Tuning an antibody against a Clostridiales RNA-binding protein

The target was an RNA-binding protein from a Clostridiales bacterium, or possibly one domain of it: MRTIEVGDVVRSTQGRDRGRCFFVLEADARRVTLADGKLRKLASPKRKNRRHVTFVLRPDCPVRDKVLQGRLPIDAEVRKSLAALLAAGDAEG

The starting binder was an antibody Fv: VH: EVQLQQSGAELVKPGASVKLSCKASGYTSPGYNIYWVKQRPGQGPEWIGEIYVHLGLKKFNEKFKSKATLTVDKSSSTAYIQLSSLTSEDSAVYYCSSDVLNRVTSIPENYWGQGTTLTVSS VL: DVVMTQTPKFLLVSAGDRVTITCKASQSVEDDLAWYQQKPGQSPKLLIYYADTRLTGVPDRFTGSGYGTDFTFTISAVQAEDLAVYFCQQEEILPYTFGGGTKLEIK

Structure prediction before any mutation:
Amino acid sequence: MRTIEVGDVVRSTQGRDRGRCFFVLEADARRVTLADGKLRKLASPKRKNRRHVTFVLRPDCPVRDKVLQGRLPIDAEVRKSLAALLAAGDAEG
Amino acid sequence: EVQLQQSGAELVKPGASVKLSCKASGYTSPGYNIYWVKQRPGQGPEWIGEIYVHLGLKKFNEKFKSKATLTVDKSSSTAYIQLSSLTSEDSAVYYCSSDVLNRVTSIPENYWGQGTTLTVSS
Amino acid sequence: DVVMTQTPKFLLVSAGDRVTITCKASQSVEDDLAWYQQKPGQSPKLLIYYADTRLTGVPDRFTGSGYGTDFTFTISAVQAEDLAVYFCQQEEILPYTFGGGTKLEIK
């Protein structure tokens, strides 16, 4: 199993977020901080137990680059990036 | 190995402010938290809040929102807690702690500073 | 705030005894429950997270279980070195509250 890292896209497996995808903004040993720019905005991201998310992809995209550089992206670019990444994933598979 | 080195004991008068430090070293990843805990003698700990060092995002216990300010200096890898308008109720040991995922082994680890004793006395 | 009611407050046992400590949450915290050990004069040490998962290096005699509101921490055969205060902490609902602690002493 791939270890979830900052900048990854994950899917929630629990709660009202179940089935939705998010960027990982922060990660510690036990939890991840998630945002999608819509349901979980950058101003109020959701902290979830690592057991409650699954890995989707490690994107090559500007949003991930920003987060790795220690910069906070904005809601609009997160929404657009997720939409593009998930559409590409659906087409391939 | 991760180490959290906290500043030395403080003796201060009521009404003053104090800033306690927690210097972090040994991390192999930019993604880690620093959280703060207050513990008075014979009592269970109280979670004050946390800061994610890389992005500076914070979470707080609302009880401490007007009492404590959490900051981080990325260049020195030092987290700070500033306590204001001190009273005897603020006398406690203050701990910093961090939860780290070892990026090589993927093993979760948990580290605590040695604690800083704050005494507020008239 | 989620209130964590931890029982018992004090245990005096003999080496080799089985110890059971419980924490009850005032509302569901799912499996976001941790157990800490604090030996005299030391910082707390995380033993168990996700209610049932031992941190690497924690001896097998320490186990945890539970989900929702009722959680149990067990030491299967207490050793002299286990003299400590034990705390639960929920990590689901801000603020992440601790139980009141259980002081374990060994005869």
């Amino acid at each position: 199993m791939r270890t979830i890292e900052v900048g990854d896209v994950v899917r929630s497996t629990q709660g009202r977020d179940r089935g939705r995808c998010f960027f990982v903004l922060e990660a510690d040993a036990r939890r991840v901080t998630l945002a999608d720019g819509k349901l979980r905005k950058l101003a109020s991201p959701k902290r979830k137990n690592r057991r409650h998310v699954t890995f989707v992809l490690r994107p090559d995209c500007p949003v991930r680059d920003k987060v790795l550089q220690g910069r906070l992206p904005i809601d609009a670019e997160v929404r657009k990036s997720l939409a593009a990444l998930l559409a590409a994933g659906d087409a391939e598979g | 190995e991760v180490q959290l080195q906290q500043s030395g004991a403080e003796l201060v008068k009521p009404g003053a402010s104090v800033k306690l430090s927690c210097k972090a070293s040994g991390y192999t990843s930019p993604g880690y938290n620093i959280y703060w805990v207050k513990q008075r003698p014979g009592q269970g700990p109280e979670w004050i809040g946390e800061i994610y060092v890389h992005l500076g995002l914070k979470k707080f216990n609302e009880k401490f929102k007007s009492k404590a300010t959490l900051t981080v200096d990325k260049s020195s890898s030092t987290a700070y807690i500033q306590l204001s308008s001190l009273t005897s109720e603020d006398s406690a040991v203050y701990y910093c702690s961090s939860d780290v995922l070892n990026r090589v082994t993927s093993i979760p680890e948990n580290y605590w500073g040695q604690g800083t004793t704050l005494t507020v006395s008239s | 705030d989620v209130v964590m009611t931890q029982t018992p407050k004090f245990l005096l046992v003999s080496a080799g005894d089985r110890v059971t400590i419980t924490c009850k949450a005032s509302q569901s915290v799912e499996d976001d429950l941790a157990w800490y050990q604090q030996k005299p004069g030391q910082s707390p040490k995380l033993l168990i997270y996700y209610a049932d998962t031992r941190l690497t290096g924690v001896p097998d005699r320490f186990t945890g279980s539970g989900y929702g509101t009722d959680f149990t921490f067990t030491i299967s055969a207490v050793q002299a070195e286990d003299l400590a205060v034990y705390f639960c902490q929920q990590e689901e609902i801000l603020p992440y509250t601790f139980g009141g602690g259980t002081k374990l002493e060994i005869k």

Binder residues carry H: for the heavy chain or L: for the light, numbered sequentially along each chain; unprefixed residues are the target's. The heavy chain faced the strand and loop from L25 to R30, along with R47 and the stretch from V67 to L72. The light chain met R30 and the N49 to H52 segment. All structures and binding changes here were computed, not measured.

Trial 1 was H:R103->Y/L:E91->K. Both original residues, in the third loops of their chains, formed salt bridges, H:R103 with E5 and L:E91 with R30. Predicted recognition of the target was far poorer. The tyrosine lay against T3 and E5, while the lysine put a positive charge beside R30. Losing both bridges and adding repulsion probably explained the drop.

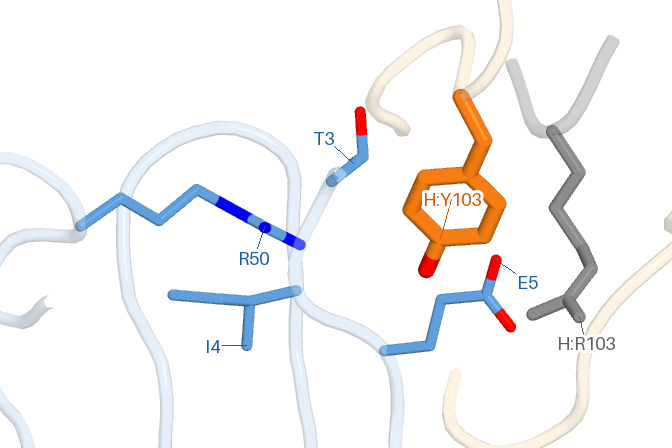
H:R103->Y near T3 and E5, with the old side chain gray, the new one orange and target residues blue. Here and below, any dashes link polar atoms that lie close in one sampled model; the text follows the consensus of the predictions, so the two can differ.

Trial 2 was H:Y52->G/L:E92->D. The CDR-H2 tyrosine rested on E26 and hydrogen-bonded to the A27 backbone; L:E92 had no steady contact. According to the prediction, this variant bound better, and it became the running best. Glycine gave up nearly all contact, but L:D92 formed a salt bridge with K46. Either that bridge or the extra room near E26 could have helped.

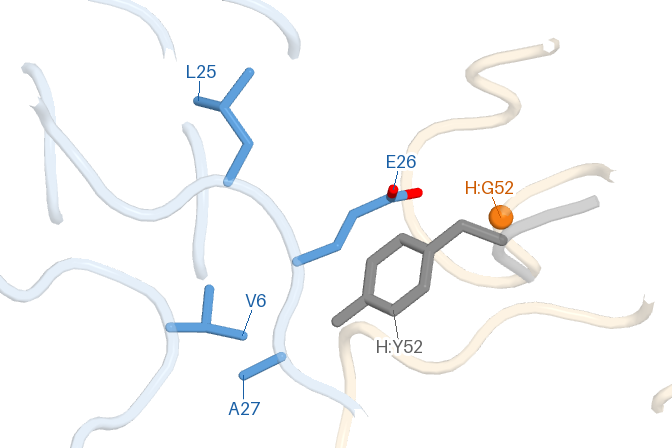
H:Y52->G near L25, E26 and A27.

Trial 3 was H:N33->F/H:H54->N/H:D99->S. H:N33 hydrogen-bonded to E26, and H:H54 to the backbone of V67, L68 and G70. H:D99 paired with R30 but sat near the like-charged D28. The variant was expected to bind about as tightly as the running best and was set aside. Phenylalanine spread across E26, D28, R31 and R47, asparagine kept only the V67 bond, and serine hydrogen-bonded to R30. Gains and losses may have cancelled.

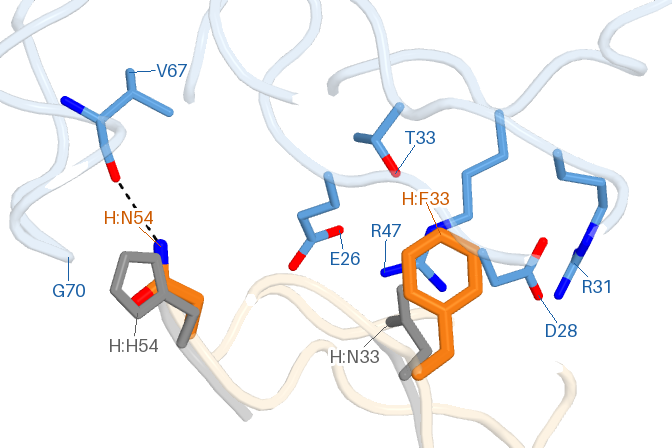
H:N33->F and H:H54->N with E26, D28, R31, R47 and V67.

Trial 4 combined H:Y32->F/H:D99->Y/L:T53->R. H:Y32 had no stable partner, H:D99 bridged to R30, and L:T53 in CDR-L2 hydrogen-bonded to R51. Modelled binding worsened sharply. H:F32 still made no lasting contact, H:Y99 leaned on A29 and R30 without a polar bond, and L:R53 faced R51 with the same charge. Two target arginines had lost favorable partners, a likely cause.

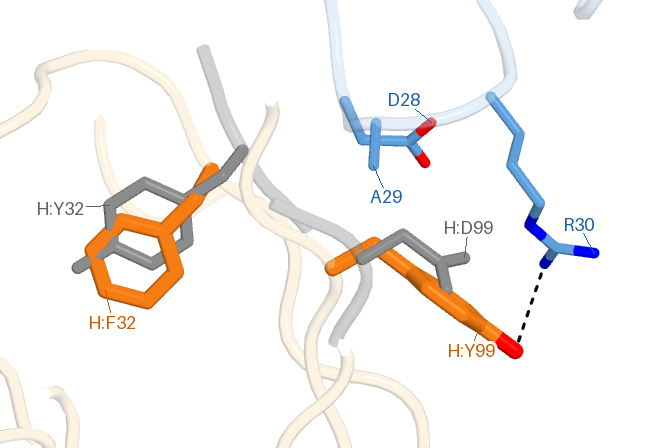
H:D99->Y and H:Y32->F with D28, A29 and R30.

Trial 5 was H:N33->H alone, replacing the CDR-H1 asparagine that bonded to E26. Predicted recognition improved, making this the running best. Histidine lay against both E26 and R47 and hydrogen-bonded to each. Nearby, H:Y35 and the H:L55 backbone gained hydrogen bonds, although H:H54 lost those to L68 and G70. A ring able to donate and accept hydrogen bonds seemed well suited to a spot between opposite charges.

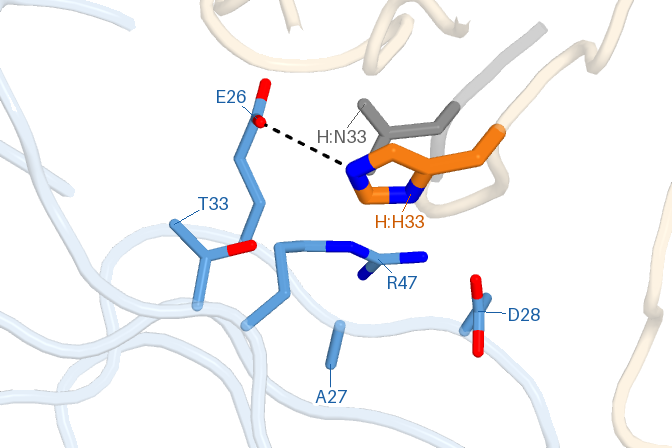
H:N33->H with E26, D28 and R47.

Trial 6 was H:G31->F/H:V100->I/H:S106->K. All three originals only grazed the target: H:G31 at A27 and D28, H:V100 at A29, and H:S106 at T3. The prediction had this variant binding better, so all three mutations were carried forward. Phenylalanine settled on V6, while isoleucine and lysine stayed peripheral. The new hydrophobic contact was the most visible change, but the trial could not assign it the credit.

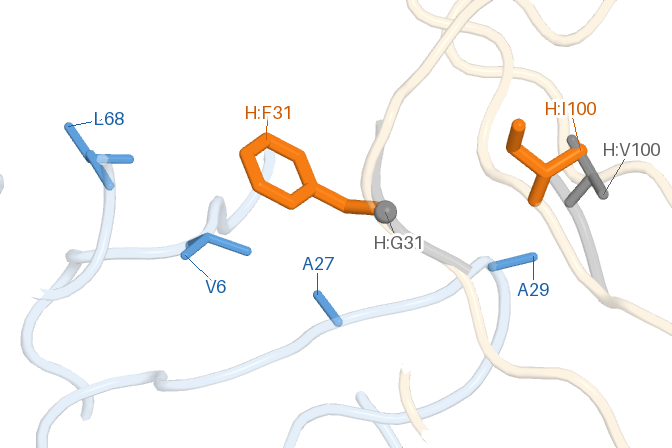
H:G31->F and H:V100->I with V6, A27 and A29.

Trial 7, L:Y96->R, replaced a CDR-L3 tyrosine that lay against R31 and hydrogen-bonded to it. The variant was predicted to bind about as tightly as the running best and was not kept. Arginine brought positive charge close to R31 and R47, but H:Y35 and L:E91 picked up contacts with R31, perhaps compensating.

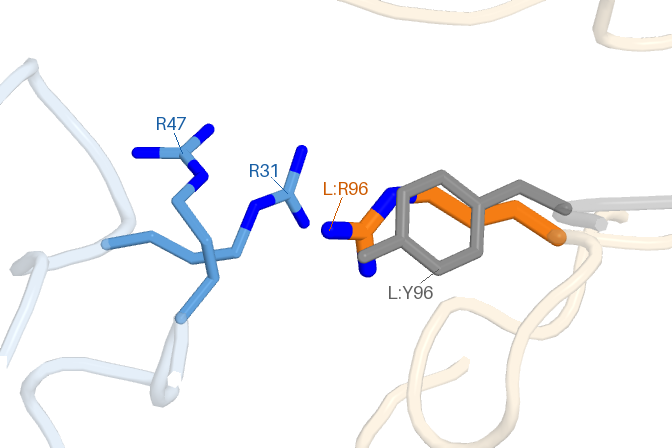
L:Y96->R with R31 and R47.

Trial 8 was H:G52->D/L:D92->E, the second mutation restoring the starting residue. The glycine barely reached E26, and L:D92 by then only brushed K46. Computed binding worsened greatly. L:E92 was just as distant, but H:D52 pressed an acid against E26, and H:L55 lost its hold on that residue. Charge repulsion at E26 was the likelier culprit.

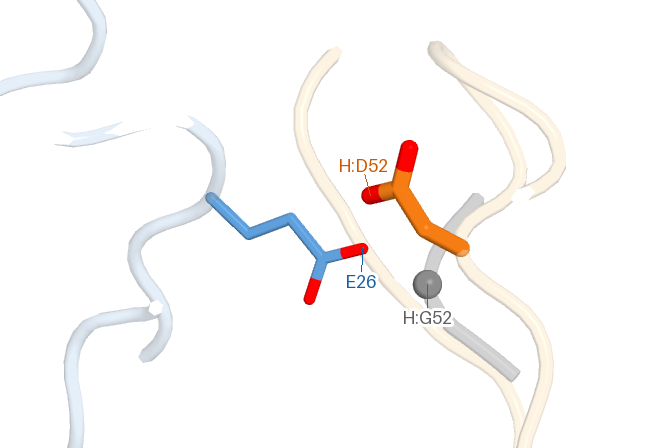
H:G52->D beside E26.

Trial 9, L:D32->N, changed a CDR-L1 aspartate that touched N49 and hydrogen-bonded to it. Predicted recognition was intact, and the running best stayed. Asparagine preserved the hydrogen bond, suggesting that this neutral partner did not need a charge opposite it.

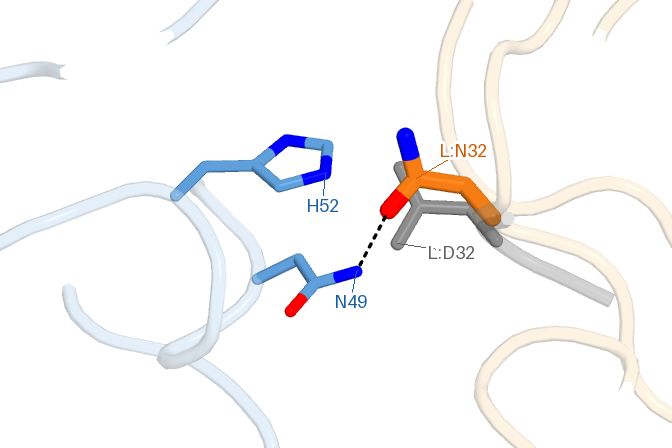
L:D32->N with N49 and H52.

Trial 10 was H:F31->W, at the ring resting on V6. According to the prediction, it bound much like the running best, which was retained. Tryptophan covered E5 as well as V6, but the extra surface apparently added little.

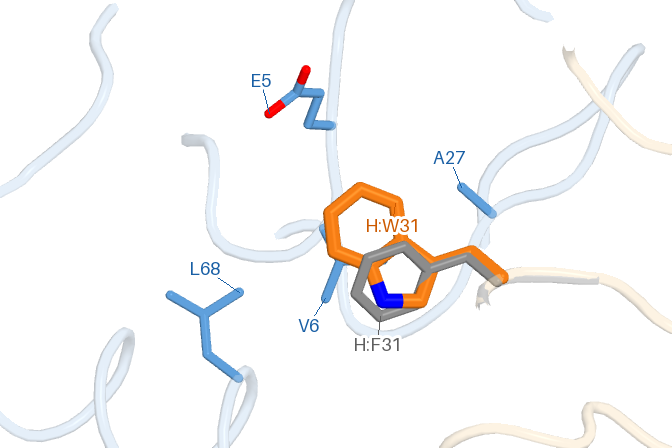
H:F31->W with E5 and V6.

Trial 11 was H:F31->N/H:D99->S, replacing the ring on V6 and the acid paired with R30. Expected binding was about as tight as before, and neither mutation was adopted. Asparagine scarcely reached V6, while serine hydrogen-bonded to R30 and, through its backbone, to A29. Either the ring mattered little, or removing the negative charge beside D28 offset its loss.

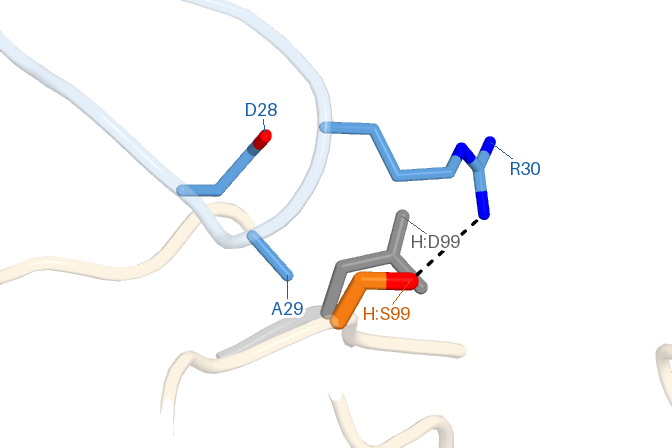
H:D99->S with D28, A29 and R30.

Trial 12 was H:L57->S/L:D52->E. The CDR-H2 leucine nestled against L25, E26 and L72, and the CDR-L2 aspartate formed a salt bridge with R51. Modelled binding worsened. Glutamate kept the bridge, whereas serine traded the leucine's packing for a hydrogen bond to E26. Uncovering the two target leucines was the more plausible cost.

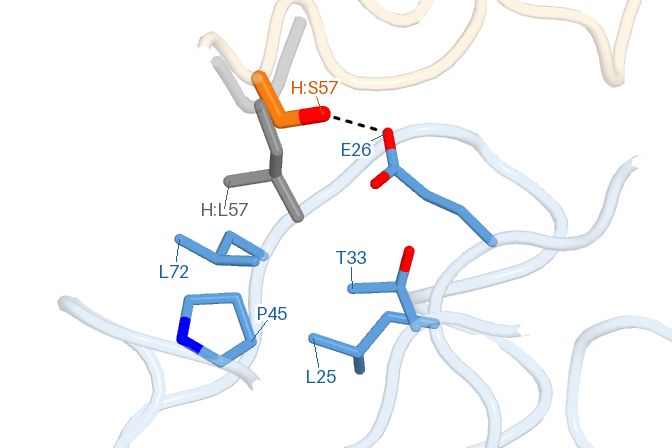
H:L57->S with L25, E26 and L72.

Trial 13 was H:P108->D/L:Y49->W. The CDR-H3 proline skimmed A29, and the framework tyrosine lay against R30. Predicted recognition was poorer. Aspartate remained marginal and tryptophan reached both R30 and N49, but L:D31 lost its bonds to N49 and R51, and L:Y50 no longer packed against R30. The larger ring may have displaced its neighbors, though losing proline could also have altered the heavy-chain loop.

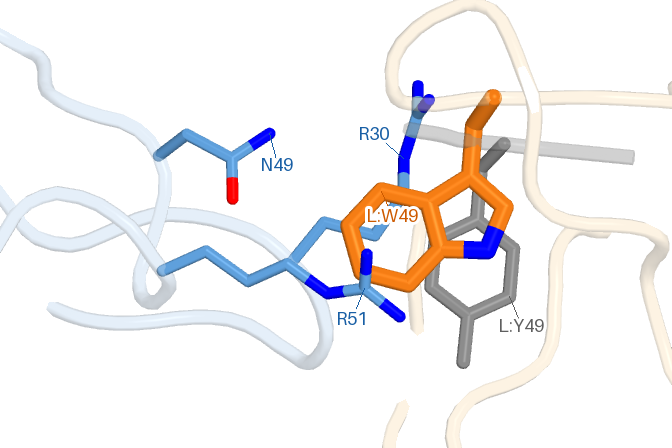
L:Y49->W with R30, N49 and R51.

Trial 14 was H:H33->Y/L:D32->N. The histidine lay on E26 and R47, now hydrogen-bonding to D28 and R47, and the aspartate bonded to N49. The prediction put this variant about level with the running best, and it was not taken up. Tyrosine kept the packing and bonded to E26 and T33, while asparagine held N49. Since L:D32->N alone had changed little, tyrosine appeared a fair substitute for histidine.

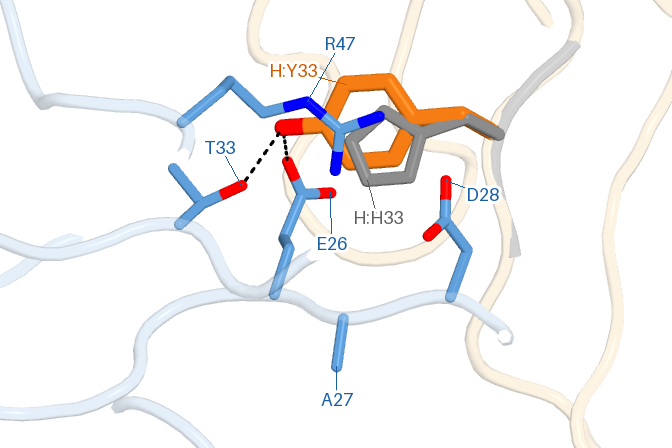
H:H33->Y with E26, D28, T33 and R47.

Trial 15 was H:L55->F/H:K59->V, both in CDR-H2. The leucine sat among L25, E26, G70 and R71; the lysine lay along R47 and hydrogen-bonded to the P45 backbone. The variant was expected to bind far less tightly. Phenylalanine reached V67 and L72 but left L25, H:H54 lost its hold on V67 and L68, and valine could not replace the P45 bond. Extra bulk and the lost anchor may both have unsettled the loop.

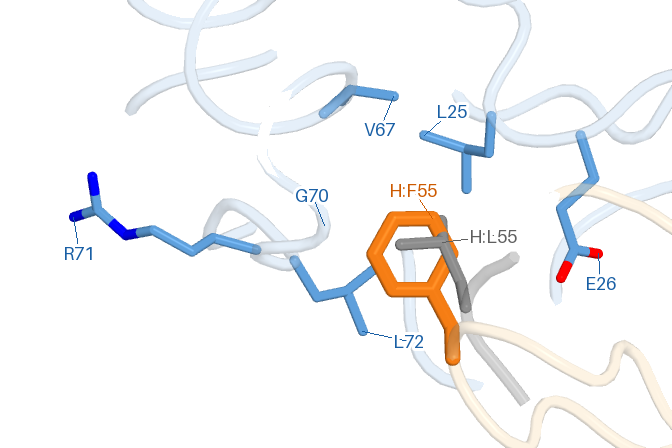
H:L55->F with L25, E26, V67, G70, R71 and L72.

Trial 16, H:E109->F, changed a CDR-H3 glutamate that made only glancing contact with A29. Predicted binding worsened severely. The variant could not be placed on the target with confidence, so its contacts offered no explanation.

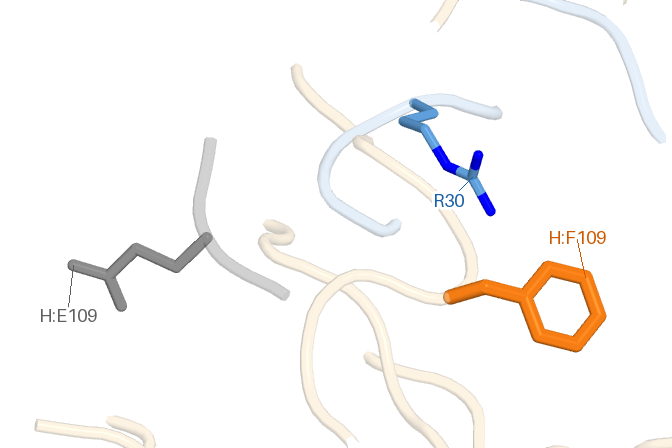
H:E109->F near R30, with the variant laid onto the earlier design's pose.

The best design overall came from trial 6 and carried H:G31->F/H:N33->H/H:Y52->G/H:V100->I/H:S106->K/L:E92->D. It was predicted to bind far better than the start, with a confidently modelled interface.

Its sequence was: VH: EVQLQQSGAELVKPGASVKLSCKASGYTSPFYHIYWVKQRPGQGPEWIGEIGVHLGLKKFNEKFKSKATLTVDKSSSTAYIQLSSLTSEDSAVYYCSSDILNRVTKIPENYWGQGTTLTVSS VL: DVVMTQTPKFLLVSAGDRVTITCKASQSVEDDLAWYQQKPGQSPKLLIYYADTRLTGVPDRFTGSGYGTDFTFTISAVQAEDLAVYFCQQEDILPYTFGGGTKLEIK

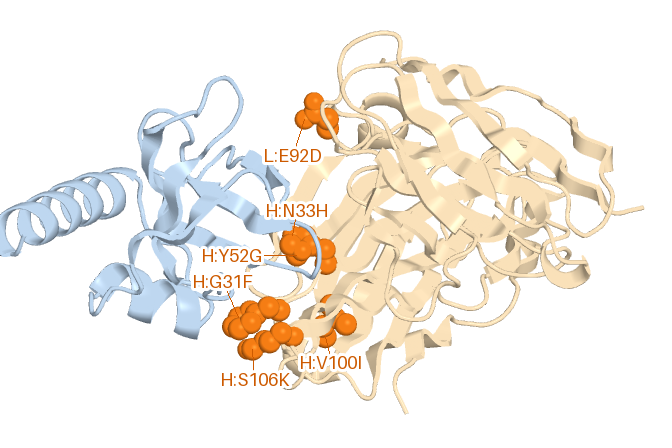
The final complex, with the target pale blue, the binder pale orange and side chains that differ from the start as orange spheres.

Around E26, D28 and R47, the predictions favored a polar ring at H:33, either histidine or tyrosine, and glycine at H:52, at least alongside L:D92. They also favored keeping leucines at H:55 and H:57 over the L25 and G70 to L72 patch, with lysine at H:59 reaching P45, though these positions were only changed in pairs. An aromatic residue at H:31 covered V6 but was not shown to be essential.

On the basic side, the favored design met R30 with L:E91, H:D99 and the tyrosines L:Y49 and L:Y50, and met R51 with L:D31, L:D52 and L:T53. Serine at H:99 and asparagine at L:32 kept hydrogen bonds and were tolerated. The predictions argued against variants that put an acid against E26, a positive charge against R30 or R51, or larger rings at H:55 or L:49. They also favored leaving H:E109 in place, however little of the target it touched.